# Mutating a nanobody against an MmcQ/YjbR family protein

The target is an MmcQ/YjbR family DNA-binding protein, or possibly one domain of it. The site lies mostly on its strands and their adjoining loops. All structures and binding effects described here were computed, and none was measured.

Target sequence: MATTWADVDELAGRLPGAEARVAHEGSPAWHAGRHTFARLRWDDDGRELVQVWTGEMDTEPALADRRDTFVRIDTFRYRVTMWARLDRLDRSELAELLLESYDIRGGRRRRGTTGLDDLLR

Starting nanobody: QVQLVESGGGLVQAGGSLRLSCAASGINSRIHMLGWYRQAPGKERELVAGIYLTIDTIYYADSVKGRFTISRDNAKNTVYLQMNSLKPEDTAVYYCAAVSGRLDILYYWGQGTQVTVSS

The predicted pose of the binder on its target:
């Protein structure tokens, strides 16, 4: 089942201490404390993209077959952020991406026992 | 070519109301939000209210919720900001904006209209 930003809101809202925010440019976002871990953007055709962070610096070769889903990958200092088409993700994939991003962006210590199964209930 | 022209600013007593208008032209499919920003002296320009063109939602900054209402008249290509129960801290230059929420953010700004709220 393809996802939308509404799925991001539902899943991210289940993460401990996660708070919905709006960026200066008006983009809806989710924060762990001061750090954004998910942000809404759009591609040139108006499709929804989610910005997430990942800790794997060697992900670009692994994503070569998936660049129609992961349309942009940026490295800034020691952080990797990527932009994924929500309409090409299922809910399980989206939950995995959100949990990883939340952990990287400082949520790991707030998470307690909340895991992937809890997001997907 | 995106063009935005604001009107309706002025001087008003605290507790009063103003309605700002923004005549918008050249809005294209890359624009995902039409909004009102404001900038007080010595402060950064901040988003006050926005209408998303691609999702069915409206945003308000916490400082204006319940007092301000943003609306759009598609037939006239006009965006409005109804400002009620005005406070001196609402004093600012108000800017209409069209914003592309694409990977590279692009803002289109109006010229701004001054709103001054006296005690």
């Amino acid at each position: 089942m393809a996802t939308t930003w509404a799925d991001v809101d539902e899943l991210a809202g289940r993460l401990p201490g996660a708070e919905a925010r709006v960026a200066h440019e008006g983009s809806p976002a989710w924060h762990a404390g001061r750090h954004t871990f998910a942000r809404l953007r759009w591609d040139d055709d108006g499709r929804e993209l989610v910005q997430v962070w990942t800790g794997e610096m060697d992900t670009e070769p692994a994503l070569a077959d998936r660049r129609d889903t992961f349309v942009r990958i940026d490295t800034f200092r020691y952080r990797v952020t990527m932009w994924a088409r929500l309409d090409r993700l299922d809910r399980s994939e989206l939950a995995e991406l959100l949990l990883e991003s939340y952990d990287i962006r400082g949520g790991r210590r707030r998470r307690g026992t909340t895991g992937l199964d809890d997001l997907l209930r | 070519q995106v063009q935005l022209v604001e009107s309706g600013g002025g001087l008003v007593q605290a507790g009063g109301s103003l309605r700002l208008s923004c005549a918008a032209s050249g809005i294209n499919s890359r624009i995902h939000m039409l909004g009102w920003y404001r900038q007080a002296p010595g402060k950064e320009r901040e988003l006050v209210a926005g209408i998303y063109l691609t999702i069915d939602t409206i945003y308000y900054a916490d400082s204006v919720k319940g007092r301000f209402t943003i609306s759009r008249d598609n037939a006239k290509n006009t965006v409005y900001l109804q400002m009620n129960s005005l406070k001196p801290e609402d004093t600012a230059v108000y800017y209409c904006a069209a914003v592309s929420g694409r990977l590279d953010i692009l803002y289109y700004w109006g010229q701004g209209t001054q709103v001054t709220v006296s005690s």

Numbering runs sequentially along each chain rather than following an antibody scheme. Mutations are always in the nanobody, whose three binding loops are CDR1, CDR2 and CDR3. Each mutant was built from, and compared with, the best design so far, called the current lead.

## Y52H, G101T and I105V

This mutant scored far above the starting design and became the current lead. In CDR2, residue 52 traded a hydrogen bond to the target's Gly26 backbone for packing against Trp42. In CDR3, Thr101 kept glycine's backbone bond with target Trp42 and added packing on it and Glu25, while Val105 retained isoleucine's contacts. The three mutations' contributions could not yet be separated.

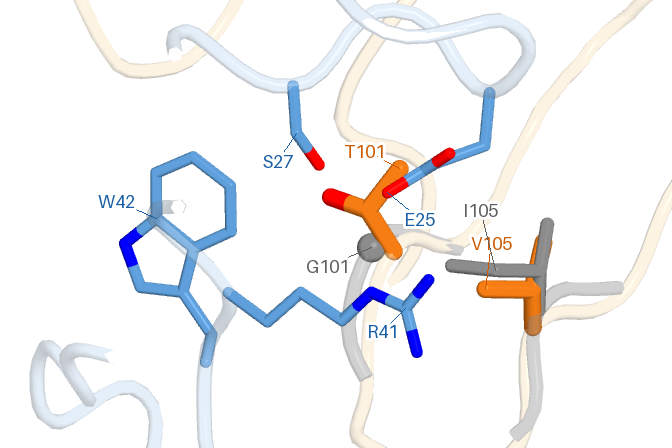
G101T and I105V near Glu25, Arg41 and Trp42, with old side chains gray, new ones orange and target residues blue. The close-ups each come from a single predicted structure, whose polar contacts are dashed; only those that persist from model to model count as bonds in the text.

## H52Y

Restoring tyrosine scored far below the current lead. Residue 52 regained the target's Gly26 and touched Pro28 but left Trp42, and the nanobody's Tyr37, Ile55 and Val105 each lost packing. Histidine apparently suited this particular set of neighbors.

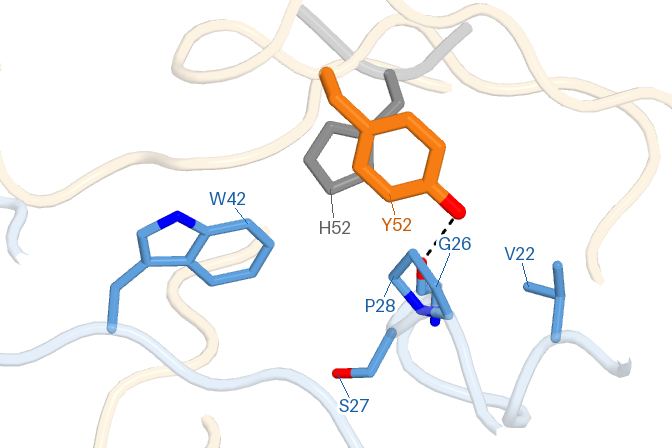
H52Y near target Gly26, Pro28 and Trp42.

## T54S, Y59G and R102Y

The combination scored far below the current lead. Shortened CDR2 residues 54 and 59 scarcely reached target Trp42 and Val22, respectively. Tyr102 in CDR3 packed more widely than arginine but, being uncharged, lost the salt bridge to target Asp44. Any of these losses could have mattered.

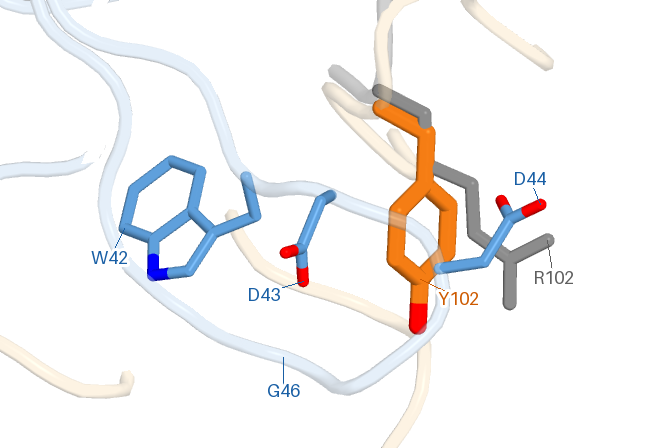
R102Y near target Trp42, Asp43 and Asp44.

## H52T, I55K and T101R

This mutant also scored far below the current lead. It could not be placed reliably on the target, so its contacts were unknown. The replaced residues had packed on target Trp42, Pro28 and Glu25, and two long, charged side chains may have fitted poorly there.

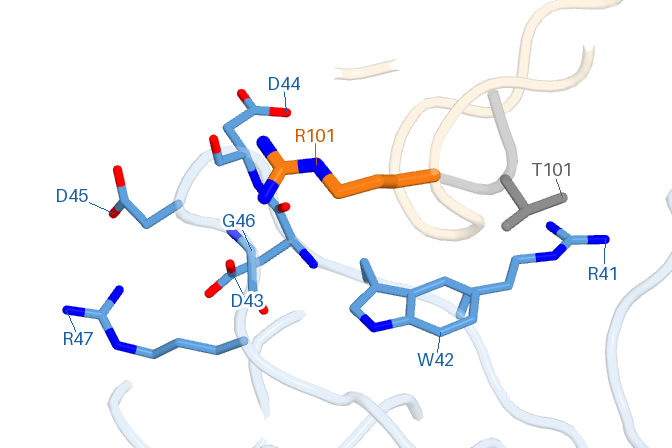
T101R laid onto the earlier design's pose, near target Arg41 to Arg47.

## I55V and Y59D

These CDR2 mutations scored far below the current lead and left the binding arrangement uncertain. Ile55 had rested on target Pro28 and Tyr59 on Val22. Shortening one and charging the other plausibly disrupted this nonpolar packing.

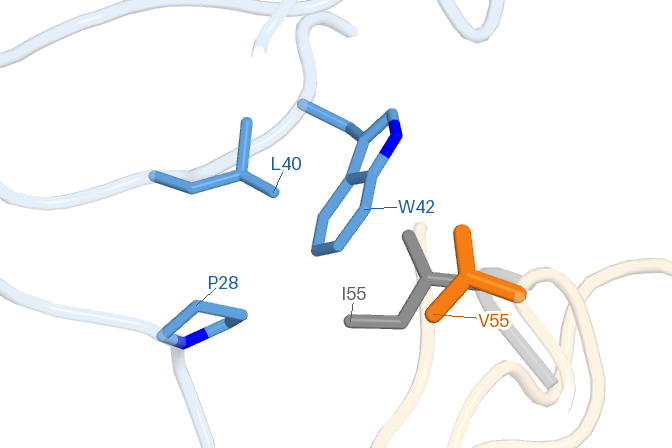
I55V laid onto the earlier design's pose, near target Pro28, Leu40 and Trp42.

## D104S

Serine at this CDR3 position scored far below the current lead. Asp104 had formed a salt bridge with target Arg72, whereas the neutral serine made no lasting contact. Losing the charge pair was the likely cost.

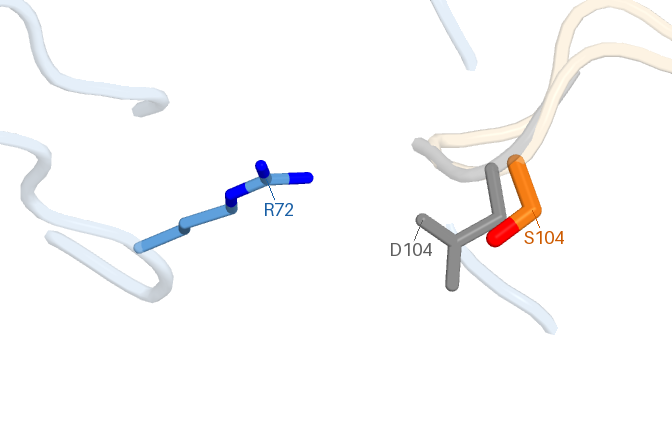
D104S beside target Arg72.

## V99A, T101R and D104R

The triple CDR3 mutant scored far below the current lead, with no dependable model of the complex. It trimmed a side chain that had packed on target Glu25 and introduced two positive charges. Arg104 might have repelled aspartate's former partner, Arg72, but that mutation was not isolated.

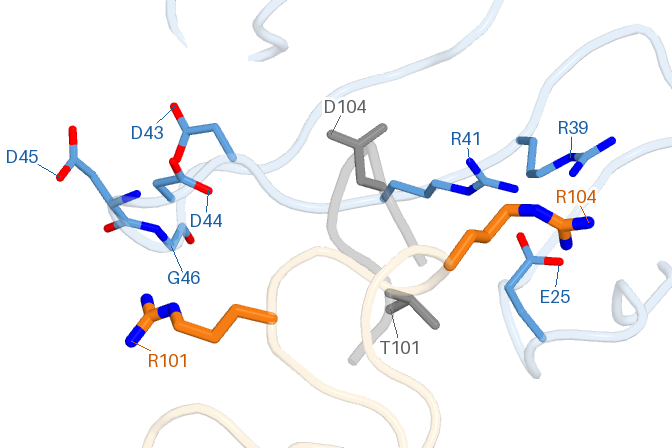
T101R and D104R laid onto the earlier design's pose, near target Glu25, Arg39, Arg41 and Asp43.

## T101F

Phenylalanine scored above the current lead and was carried forward. It preserved threonine's contacts, including the backbone bond with target Trp42, and extended the packing to Gly26 and Ser27. A broad ring probably covered these small residues better. Meanwhile, the nanobody's His52 gained contacts with Gly26 and Pro28, and framework Tyr37 moved its hydrogen bond from the target's His24 backbone to Glu25's.

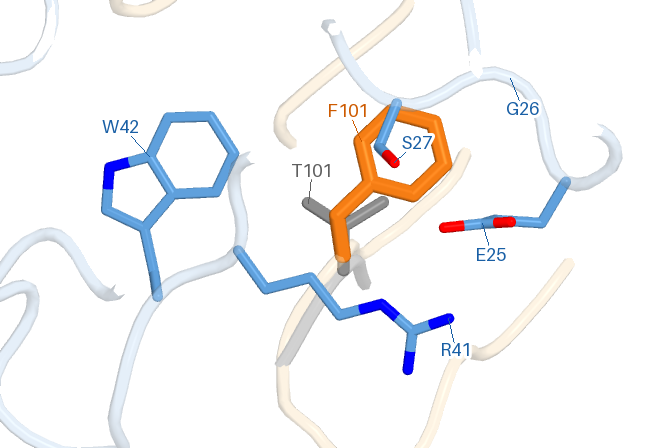
T101F among target Glu25, Gly26, Ser27 and Trp42.

## H32N and Y59F

This pair scored below the current lead. Asn32 in CDR1 still touched target Trp42, and Phe59 still touched Val22. The nanobody's Arg102 even gained contacts, so the contacts offered no clear explanation.

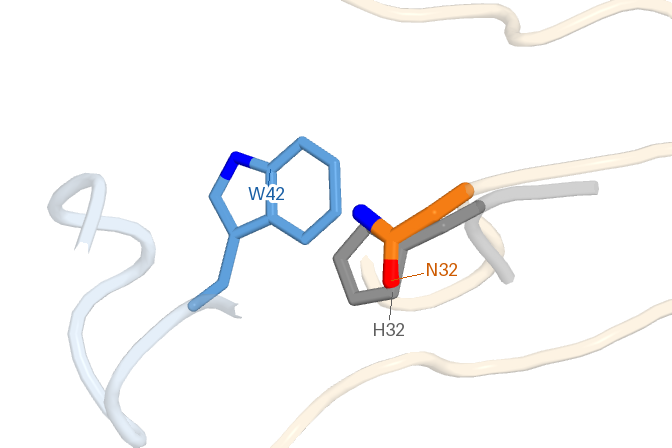
H32N beside target Trp42.

## Y59F

Alone, Y59F scored about level with the current lead, which was retained. Either ring packed on target Val22, suggesting that the hydroxyl was dispensable. This pointed to H32N as the previous mutant's problem, perhaps because histidine's ring lay better against Trp42.

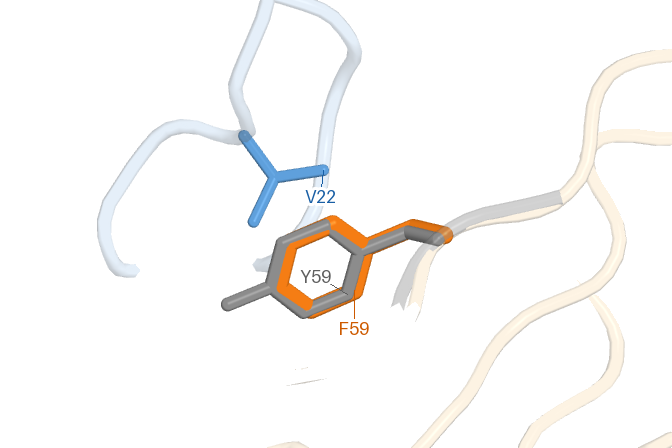
Y59F beside target Val22.

## H52Y

This time, tyrosine scored about the same as the current lead, and histidine stayed. Both residues bonded to the target's Gly26 backbone and packed on Pro28. With Phe101 present, His52 already made the contacts tyrosine offered, which may explain why the earlier penalty vanished. A mutation's effect can depend on its neighbors.

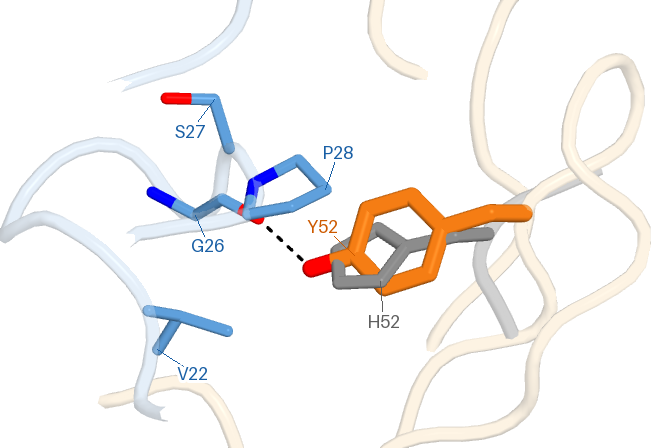
H52Y near target Val22, Gly26 and Pro28.

## H32S and V105I

Together these scored far below the current lead. Ser32 still touched target Trp42, and Ile105 added Arg41 to valine's contact with Glu25. No lost contact explained the drop, though the mutant again lacked a ring at position 32.

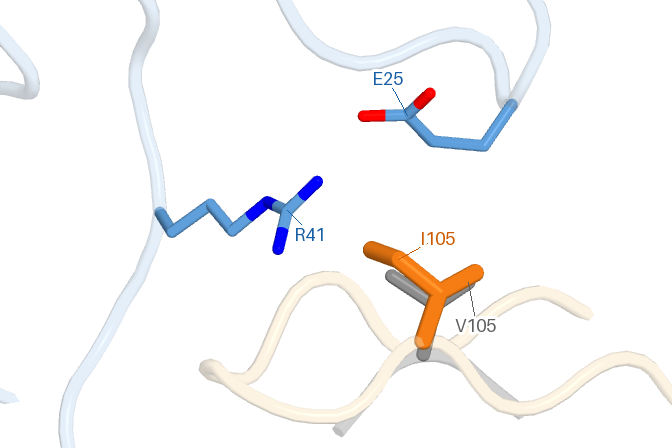
V105I near target Glu25 and Arg41.

## M33Q

This CDR1 mutation scored far below the current lead. Methionine and glutamine both only grazed target Gly26, leaving the result unexplained by contacts. Methionine may instead have supported the nanobody's own loops.

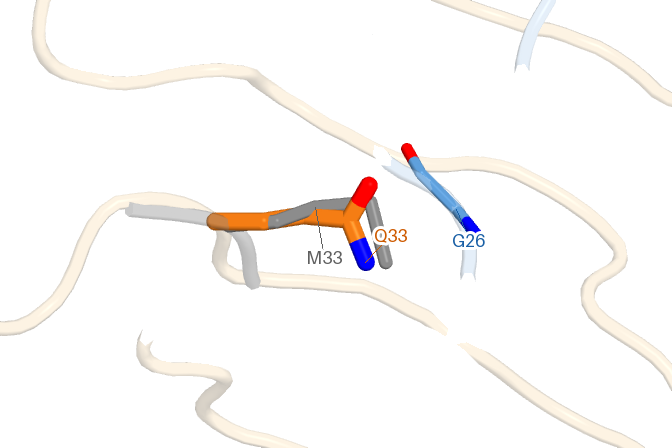
M33Q near target Gly26.

## H32N, H52W and F101Y

The mutant scored far below the current lead. Trp52 packed more broadly but lost the bond to target Gly26, Tyr101 added a bond to the Glu25 backbone, and Asn32 stayed against Trp42. Crowding by the larger rings was possible, but H32N was already suspect.

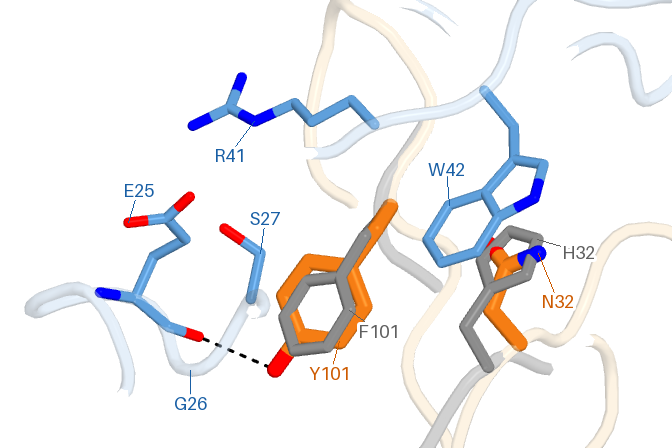
F101Y and H32N near target Glu25, Gly26, Ser27 and Trp42.

## F101V and Y107N

These CDR3 mutations scored far below the current lead and yielded no trustworthy placement. Valine probably could not span target Glu25 to Ser27 and Trp42 as phenylalanine had. Asparagine may also have been too short for Tyr107's hydrogen bond to the Glu25 backbone.

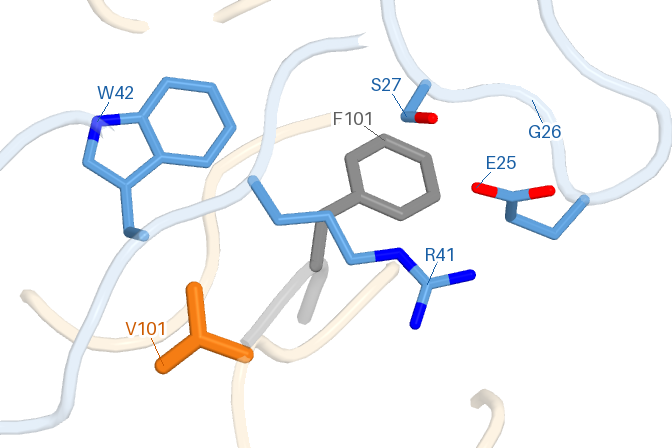
F101V laid onto the earlier design's pose, near target Glu25, Gly26, Ser27 and Trp42.

## H52Y and L103M

This pair scored above the current lead and replaced it. Tyr52 kept histidine's contacts. Met103 in CDR3 kept leucine's backbone bond to target Arg41 and its packing on Leu49 and Trp83, adding packing on Arg41 and Arg72. Since H52Y alone had been neutral, L103M probably supplied the gain, perhaps because its flexible side chain fitted more closely.

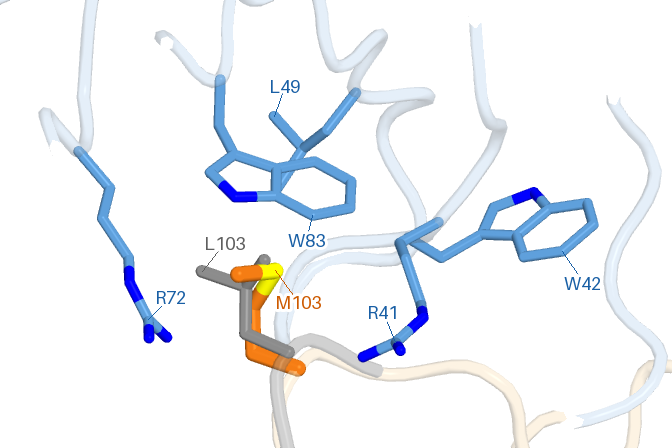
L103M among target Arg41, Leu49, Arg72 and Trp83.

## Y52V and V105M

The double mutant scored far below the current lead. Val52 still touched target Pro28 but, lacking a polar side chain, lost the bond to Gly26. Met105 added Glu25 to valine's contact with Arg41. Other contacts shifted too, and even a regained salt bridge from Asp104 to target Arg72 did not compensate.

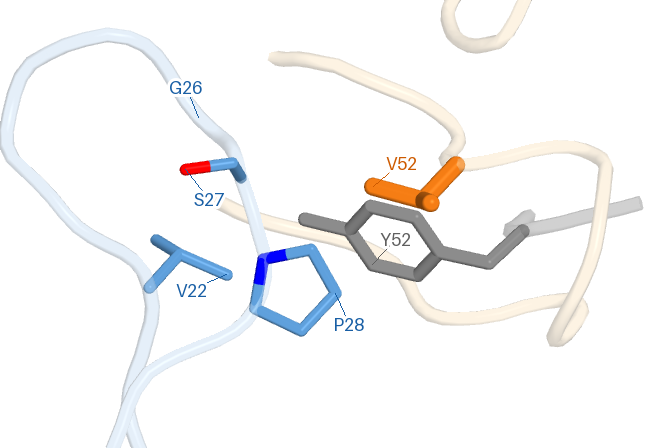
Y52V near target Gly26 and Pro28.

## M103L and Y107R

This mutant scored below the current lead. Leu103 touched the same target residues as methionine, so any advantage of methionine was subtler than its list of partners. Arg107 kept the bond to the target's Glu25 backbone but lost tyrosine's packing there. Either mutation could have contributed.

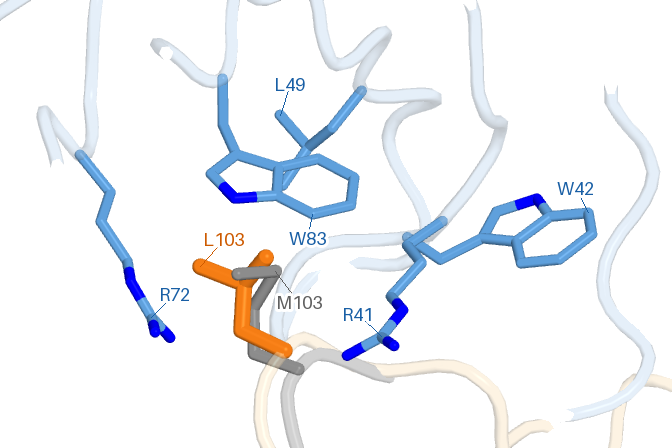
M103L among target Arg41, Leu49, Arg72 and Trp83.

## The resulting design

The best design was the H52Y and L103M mutant, which scored far above the start and had a confidently predicted interface. With residue 52 back to tyrosine, its net mutations were G101F, L103M and I105V.

Final nanobody: QVQLVESGGGLVQAGGSLRLSCAASGINSRIHMLGWYRQAPGKERELVAGIYLTIDTIYYADSVKGRFTISRDNAKNTVYLQMNSLKPEDTAVYYCAAVSFRMDVLYYWGQGTQVTVSS

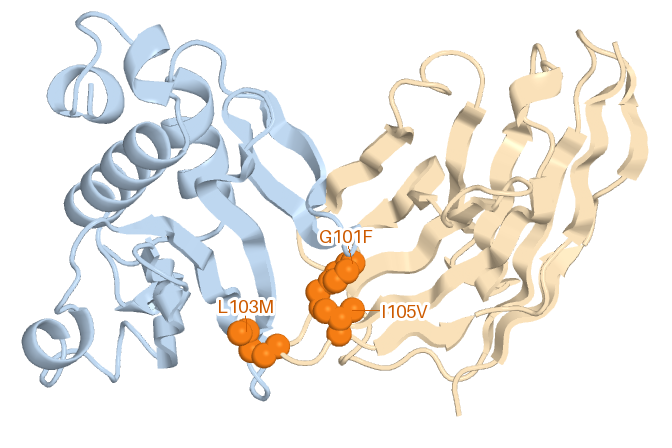
The whole complex, with the target pale blue, the nanobody pale orange and side chains differing from the start as orange spheres.

## What this target wants from a binder

The predictions favor a CDR3 that hydrogen-bonds through its backbone to target Arg41 and Trp42. They prefer phenylalanine at 101, spanning Glu25 to Ser27 and Trp42, and probably methionine at 103, against Leu49, Arg72 and Trp83. The best design also paired Arg102 with target Asp44, Val105 with Arg41, and Tyr107 with Glu25.

Outside CDR3, they favor histidine at 32 against target Trp42, methionine at 33, isoleucine at 55 against Trp5, Pro28 and Leu40, and tyrosine or phenylalanine at 59 against Val22. With Phe101 present, either histidine or tyrosine at 52 can bond to the Gly26 backbone.

The predictions argue against serine at 104, although Asp104's salt bridge was absent from the final model, and against glutamine at 33. They also discourage shrinking the interface rings or putting charges at 55, 59 or 101, though that evidence came from combined mutations.